# Designing a minibinder for a BLUF domain-containing protein from Methylibium

Target sequence: MTTLSQFLYLSQVRGDKPFETIAEVVAEARRLNAEQSITGVLVFDGAQVCQYVEGEPGAIDALIERLVVDQRHEKLQVLHHGPLPGERRFAGWRLGYLMLDDGGDLTRFDALGGEDAIASFLEQLPWVDLEP

Starting binder: GVTLEDAERFVREEMKKFSKGYKKALETGEYNDKRKLRQRFFRLAVIKGLAEAWKEERPELYELVIEMFNKLYEEVKDKHPEVVEKYKKIILGE

Structure prediction before any mutation:
Amino acid sequence: MTTLSQFLYLSQVRGDKPFETIAEVVAEARRLNAEQSITGVLVFDGAQVCQYVEGEPGAIDALIERLVVDQRHEKLQVLHHGPLPGERRFAGWRLGYLMLDDGGDLTRFDALGGEDAIASFLEQLPWVDLEP
Amino acid sequence: GVTLEDAERFVREEMKKFSKGYKKALETGEYNDKRKLRQRFFRLAVIKGLAEAWKEERPELYELVIEMFNKLYEEVKDKHPEVVEKYKKIILGE
């Protein structure tokens, strides 16, 4: 039995049209992640993304390789990459929106690492406007 | 990259979800909450971004988003004018 991987990162959307860019990224990611059985959440705050993903180790590794070379974002900061200690947390891959005016702050994760970063991210999800 | 098929799927799926949530939001008075209203406009702005990028190839996607914005605008313009006018500029490109 293969233990699943999980991966959490923060990055900044590059360019002067972040809404267009993120919509393109999401449209592409929904197809690719469904094909590769990658589940999780991508959170966008208007400038930055924080994404948590879980799936087969090979699929997660391939996703990371694509992220490293993707010119649509910059300042990629890996917060955690490792085995998923239990079963998946998400049934699918979802887009969420976090409004800075509402007290959310994606940058609060950059001082954390490992399982603490995962826990902090999950605690933020109630403030995120998640798609159904 | 994103294909036209991917873009159309994204816009139509997001607008379908938005329309379902919109009906519920009207029924429950959700848009009296400024935070919820900002979240709905923010979501529309993202959908509009991709619809506008493909406007020449599939203008009906852009029209779908603008139609929904105008409908929401007419419902909420008196409730939270500062939020509404901000997103009018963002979504209509003014």

All structures and binding effects here are model predictions, and experiments might show something different.

## Variant 1

Q: Binder F10, in helix 1, rests against target A23, V26, A27 and R30. What does F10I do?

A: Predicted affinity falls sharply, and the parent sequence stays. The model cannot place the binder reliably. Isoleucine is also hydrophobic, but is probably too short to cover this stretch of target helix.

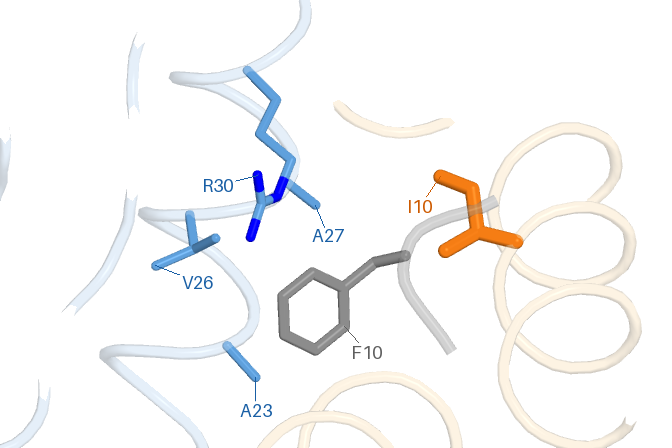
F10I near target A23, V26, A27 and R30, with the old side chain gray, the new one orange and target residues blue. The close-ups each come from a single predicted structure, whose polar contacts are dashed; only those that persist from model to model count as bonds in the text.

## Variant 2

Q: Binder Q39, in helix 2, touches target D129. How does Q39A fare?

A: It comes out ahead in the prediction and becomes the parent sequence. Alanine still touches D129, so the contacts offer no clear explanation, though its preference for helices may help.

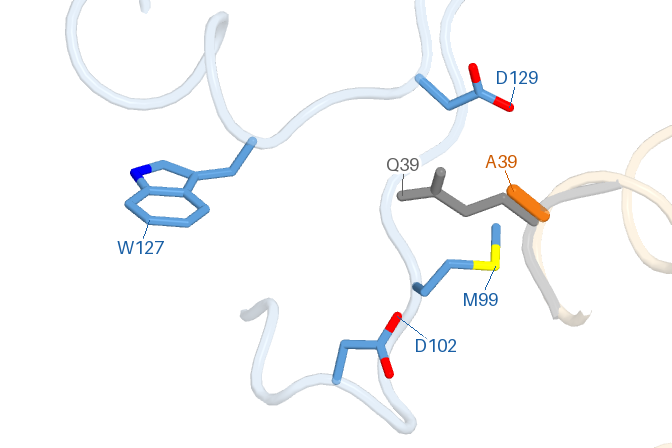
Q39A with target M99, D102, W127 and D129.

## Variant 3

Q: Binder F42, in helix 2, contacts target F19, F44, D45, G46, Y97 and M99. What follows from F42Y?

A: The variant is predicted to bind far more weakly and is dropped. No dependable binding arrangement emerges, perhaps because the site has no room for an added hydroxyl.

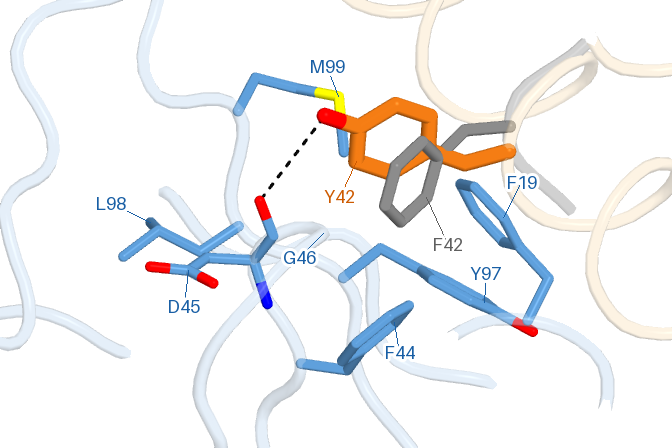
F42Y with target F19, F44, D45, G46, Y97, L98 and M99.

## Variant 4

Q: What if F42P puts proline against that same target patch?

A: Predicted affinity falls, so the mutation is discarded. Proline reaches only target Y97 and M99. Lacking a backbone NH for hydrogen bonding, it probably also distorts helix 2.

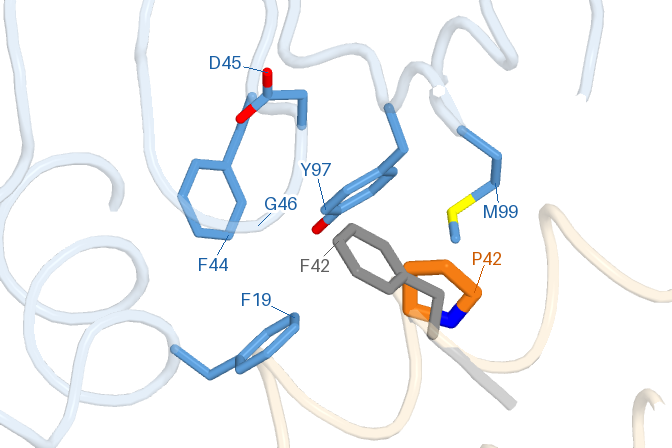
F42P with target F19, F44, D45, G46, Y97 and M99.

## Variant 5

Q: Binder R43, in helix 2, touches target Y97, forms a salt bridge with D129 and hydrogen-bonds to the backbone of D129 and L130. What is the effect of R43Y?

A: It comes out behind in the prediction and is set aside. Tyrosine trades those interactions for contact with target P132. A neutral ring likely cannot replace arginine's charge and hydrogen bonds beside this acidic segment.

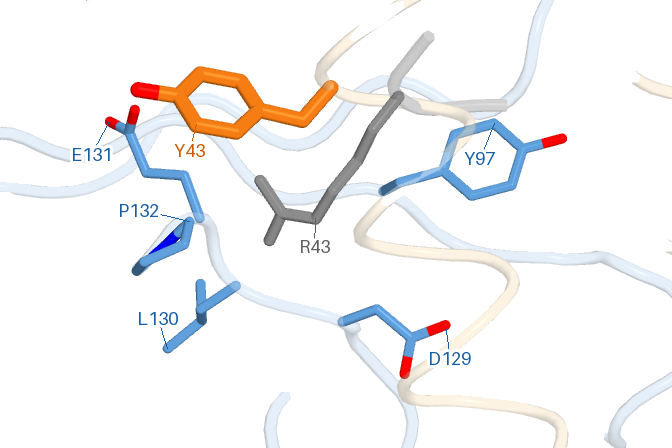
R43Y with target Y97, D129, L130, E131 and P132.

## Variant 6

Q: Binder L50, in helix 2, lies against target A23 and E24. How does L50F compare?

A: Predicted affinity drops steeply, leaving the parent sequence unchanged. The ring keeps only A23, and the salt bridge from binder D6 to target R31 disappears, as does binder R43's hydrogen bond to target D129's backbone. The extra bulk may push the binder out of position.

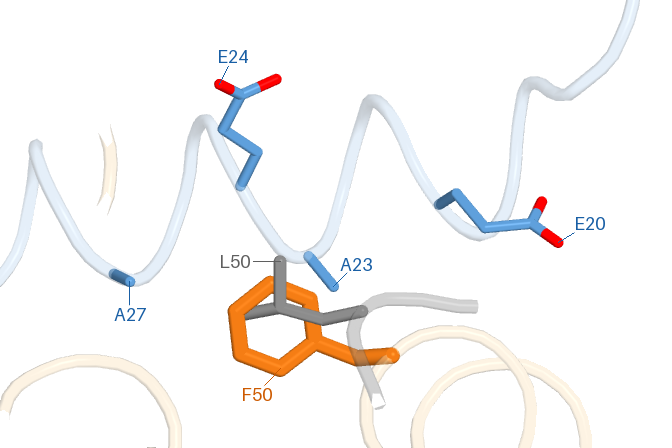
L50F with target E20, A23, E24 and A27.

## Variant 7

Q: Binder V2, in the N-terminal loop, touches target E24. What does V2I change?

A: The variant is predicted to bind more tightly and is carried forward. Isoleucine touches both E24 and E28 of the target, its extra carbon probably covering more of the glutamates' nonpolar stems.

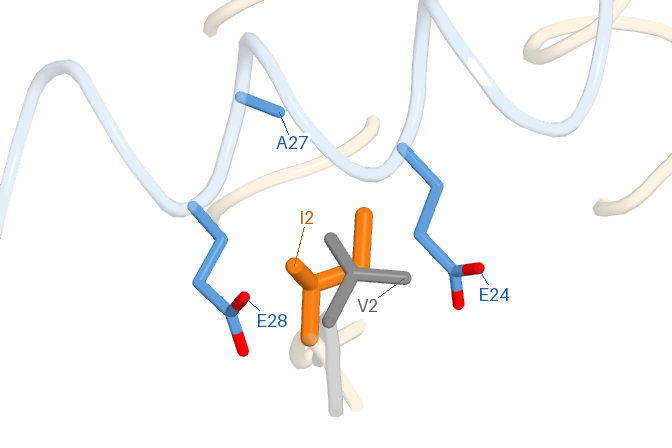
V2I with target E24, A27 and E28.

## Variant 8

Q: Binder F10 still spans target A23, V26, A27 and R30. What happens with F10N?

A: It comes out far behind in the prediction and is not kept. Asparagine only grazes A27, and binder K17 loses its salt bridge with target E131. A small polar amide seems poorly suited to this largely nonpolar patch.

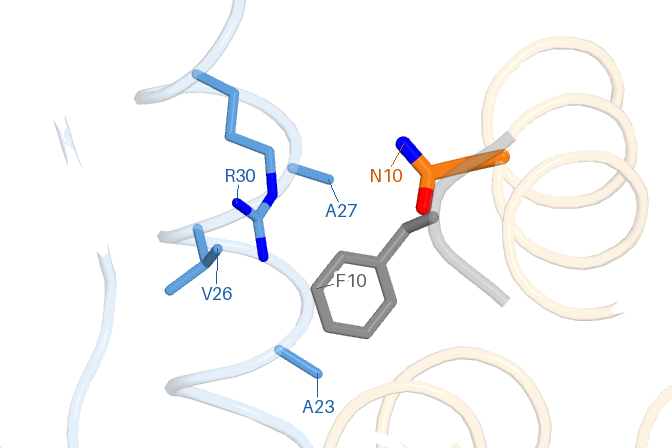
F10N with target A23, V26, A27 and R30.

## Variant 9

Q: Binder F42 retains its contacts with target F19, F44, D45, G46, Y97 and M99. How does F42A perform?

A: Predicted affinity rises, making this the parent sequence. Alanine touches only Y97 and M99, while binder R35 gains contact with target L100 and binder R40 forms a salt bridge with target D129. Removing the ring may let the helix settle better. Proline touches the same pair, which suggests its problem lies in the backbone.

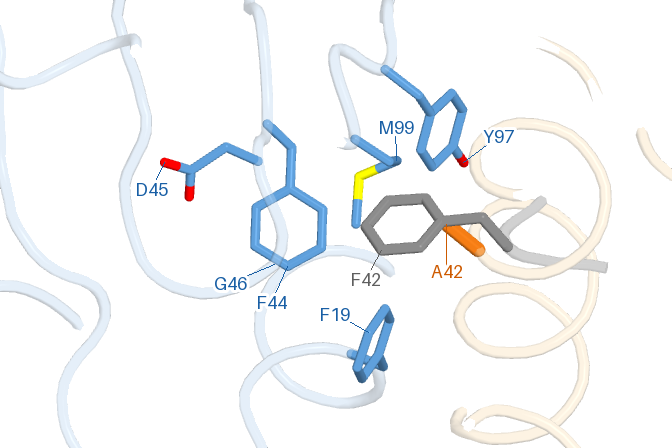
F42A with target F19, F44, D45, G46, Y97 and M99.

## Variant 10

Q: Binder Y87, in helix 4, now meets target F19. What does Y87I do?

A: The variant is predicted to bind much more weakly and is dropped. Isoleucine touches target M99 instead, and binder F10 loses target R30. A large ring may be needed to reach F19 and keep the binder aligned.

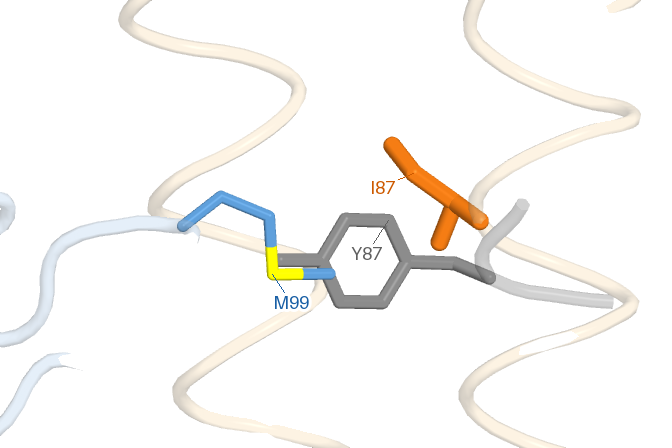
Y87I with target M99, the old binder laid onto the new pose.

## Variant 11

Q: Binder A42 touches target Y97 and M99. What comes of A42M?

A: It comes out ahead in the prediction and becomes the parent sequence. Methionine contacts target F44, D45 and Y97, although binder R38 loses its salt bridge with target D101. A flexible nonpolar chain plausibly fills this site more comfortably than a rigid ring.

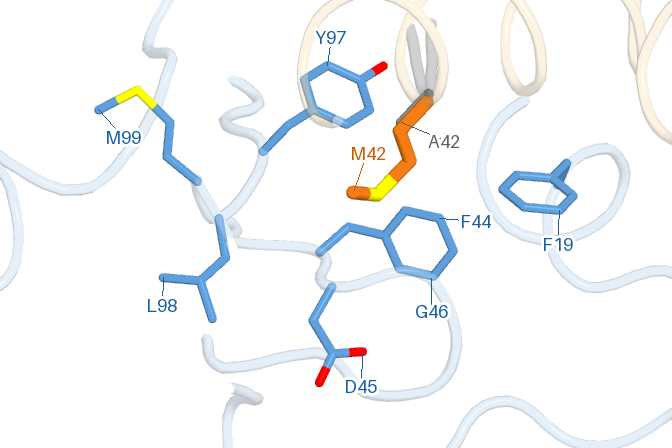
A42M with target F19, F44, D45, G46, Y97, L98 and M99.

## Variant 12

Q: What if binder F10, against target A23, V26, A27 and R30, is also trimmed, with F10A?

A: Predicted affinity falls a long way, and F10 stays. Alanine makes no lasting target contact, and binder I2, L50 and A53 lose contacts along the same target helix. The ring appears to anchor this whole side of the interface.

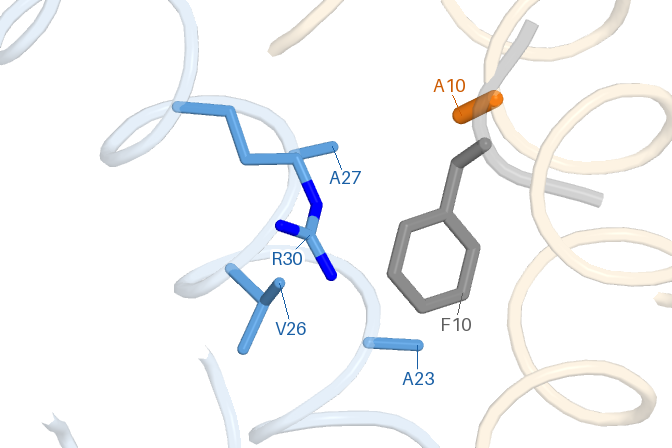
F10A with target A23, V26, A27 and R30.

## Variant 13

Q: The parent sequence now carries I2, A39 and M42, with F10 touching the same target residues. How does F10I fare here?

A: It is predicted to bind more weakly and is discarded, though the loss is milder than in variant 1. Isoleucine reaches only target A27, again suggesting that hydrophobicity without the ring's breadth is insufficient.

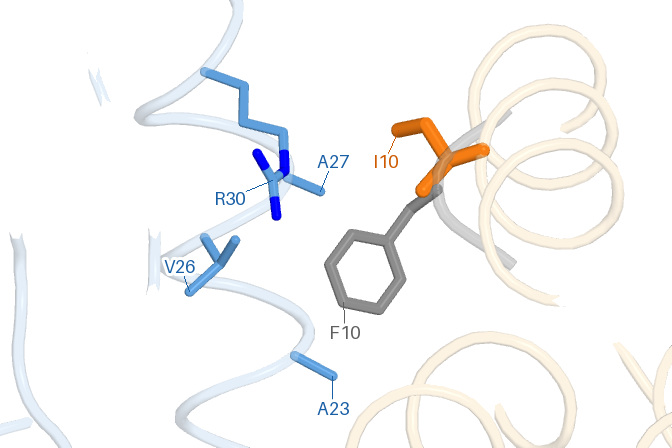
F10I with target A23, V26, A27 and R30.

## Variant 14

Q: Binder R35, in helix 2, lies along target M99, L100, D101 and W127. What is the effect of R35Q?

A: Predicted affinity is about the same, and the parent sequence stays. Glutamine keeps all but W127, so neither that contact nor the positive charge seems essential.

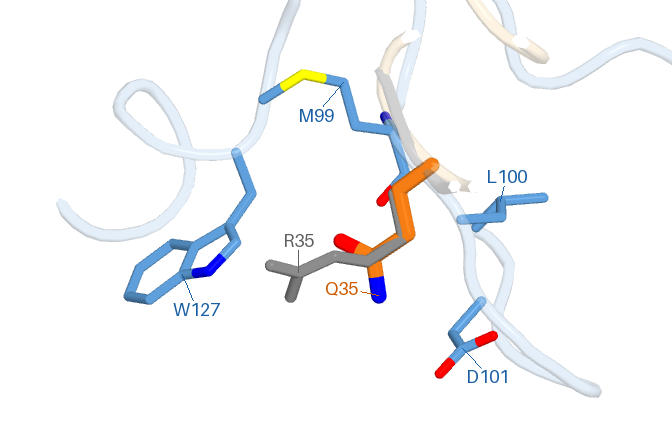
R35Q with target M99, L100, D101 and W127.

## Variant 15

Q: What does F10R do in place of the binder ring covering target A23, V26, A27 and R30?

A: The variant comes out behind in the prediction and is set aside. Arginine touches only target R30, bringing positive charges together, and the salt bridge from binder D6 to target R31 is lost. Repulsion probably compounds the loss of nonpolar contact.

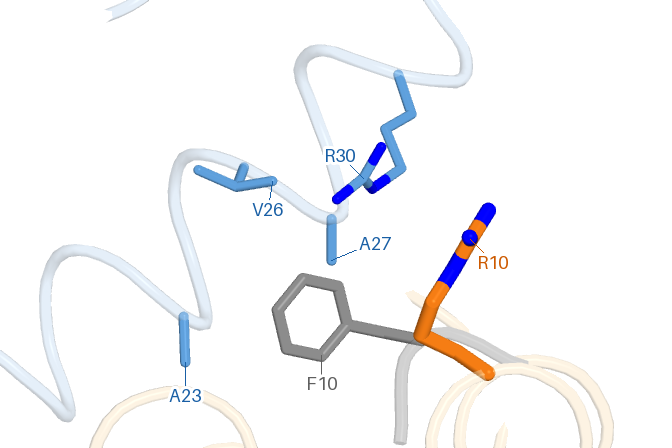
F10R with target A23, V26, A27 and R30.

## Variant 16

Q: Binder Y87 sits against target F19. How does Y87W compare?

A: The two are roughly level in the prediction, so Y87 remains. Tryptophan keeps F19 and adds target M99. Alongside Y87I, this suggests that reaching F19 matters more than touching M99.

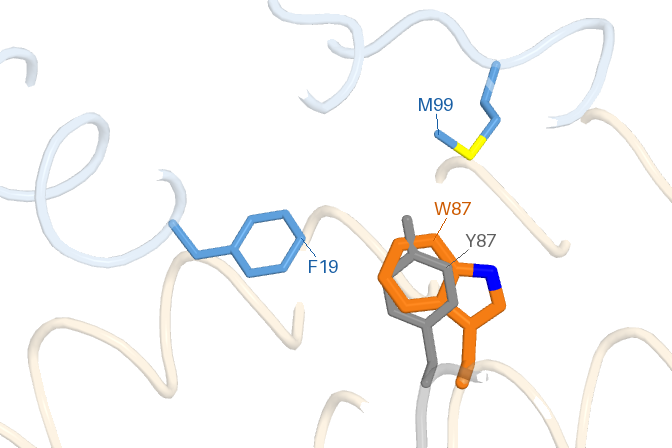
Y87W with target F19 and M99.

## Variant 17

Q: Binder E13, in helix 1, just brushes target R30. What follows from E13D?

A: Predicted affinity hardly moves, and the mutation is not kept. The shorter aspartate has no persistent target contact, so the original one probably contributes little.

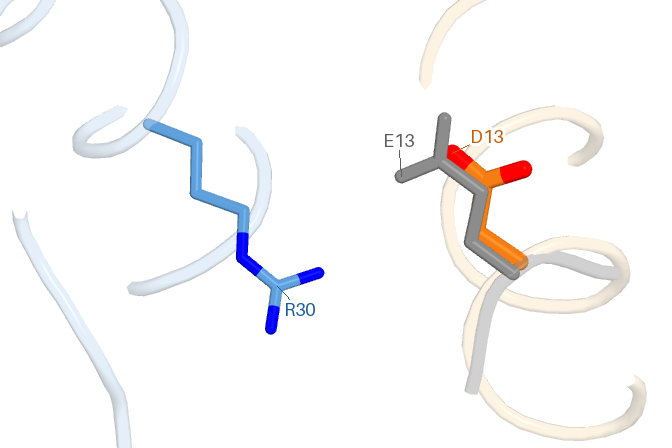
E13D with target R30.

## What this target wants from a binder

The best design is variant 11, carrying V2I, Q39A and F42M. It is predicted to bind far more tightly than the starting binder, with a confidently modelled interface.

Final binder: GITLEDAERFVREEMKKFSKGYKKALETGEYNDKRKLRARFMRLAVIKGLAEAWKEERPELYELVIEMFNKLYEEVKDKHPEVVEKYKKIILGE

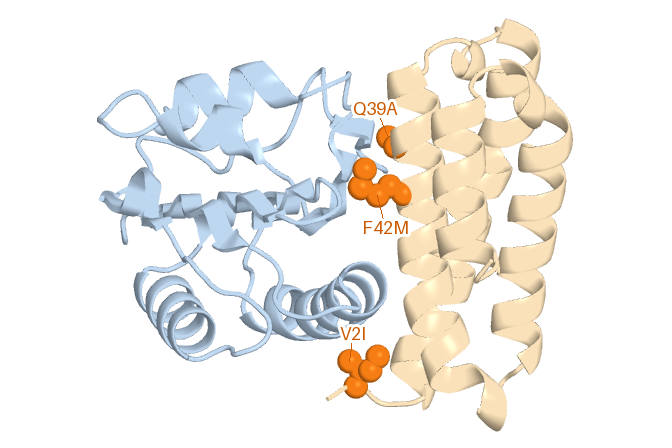
The final complex, with the target pale blue, the binder pale orange and side chains that differ from the start as orange spheres.

The predictions favor phenylalanine at binder position 10, covering target A23, V26, A27 and R30, and a large aromatic at 87 against target F19. At 42 they favor methionine, then alanine, beside target Y97. They prefer arginine at 43 for target D129, leucine at 50, isoleucine at 2 and alanine at 39. Binder V46 also lies among nonpolar target residues, but is untested. Positions 13 and 35 tolerate the polar replacements tried.

The predictions argue against smaller or charged residues at 10, tyrosine or proline at 42, tyrosine at 43, added bulk at 50 and loss of the ring at 87.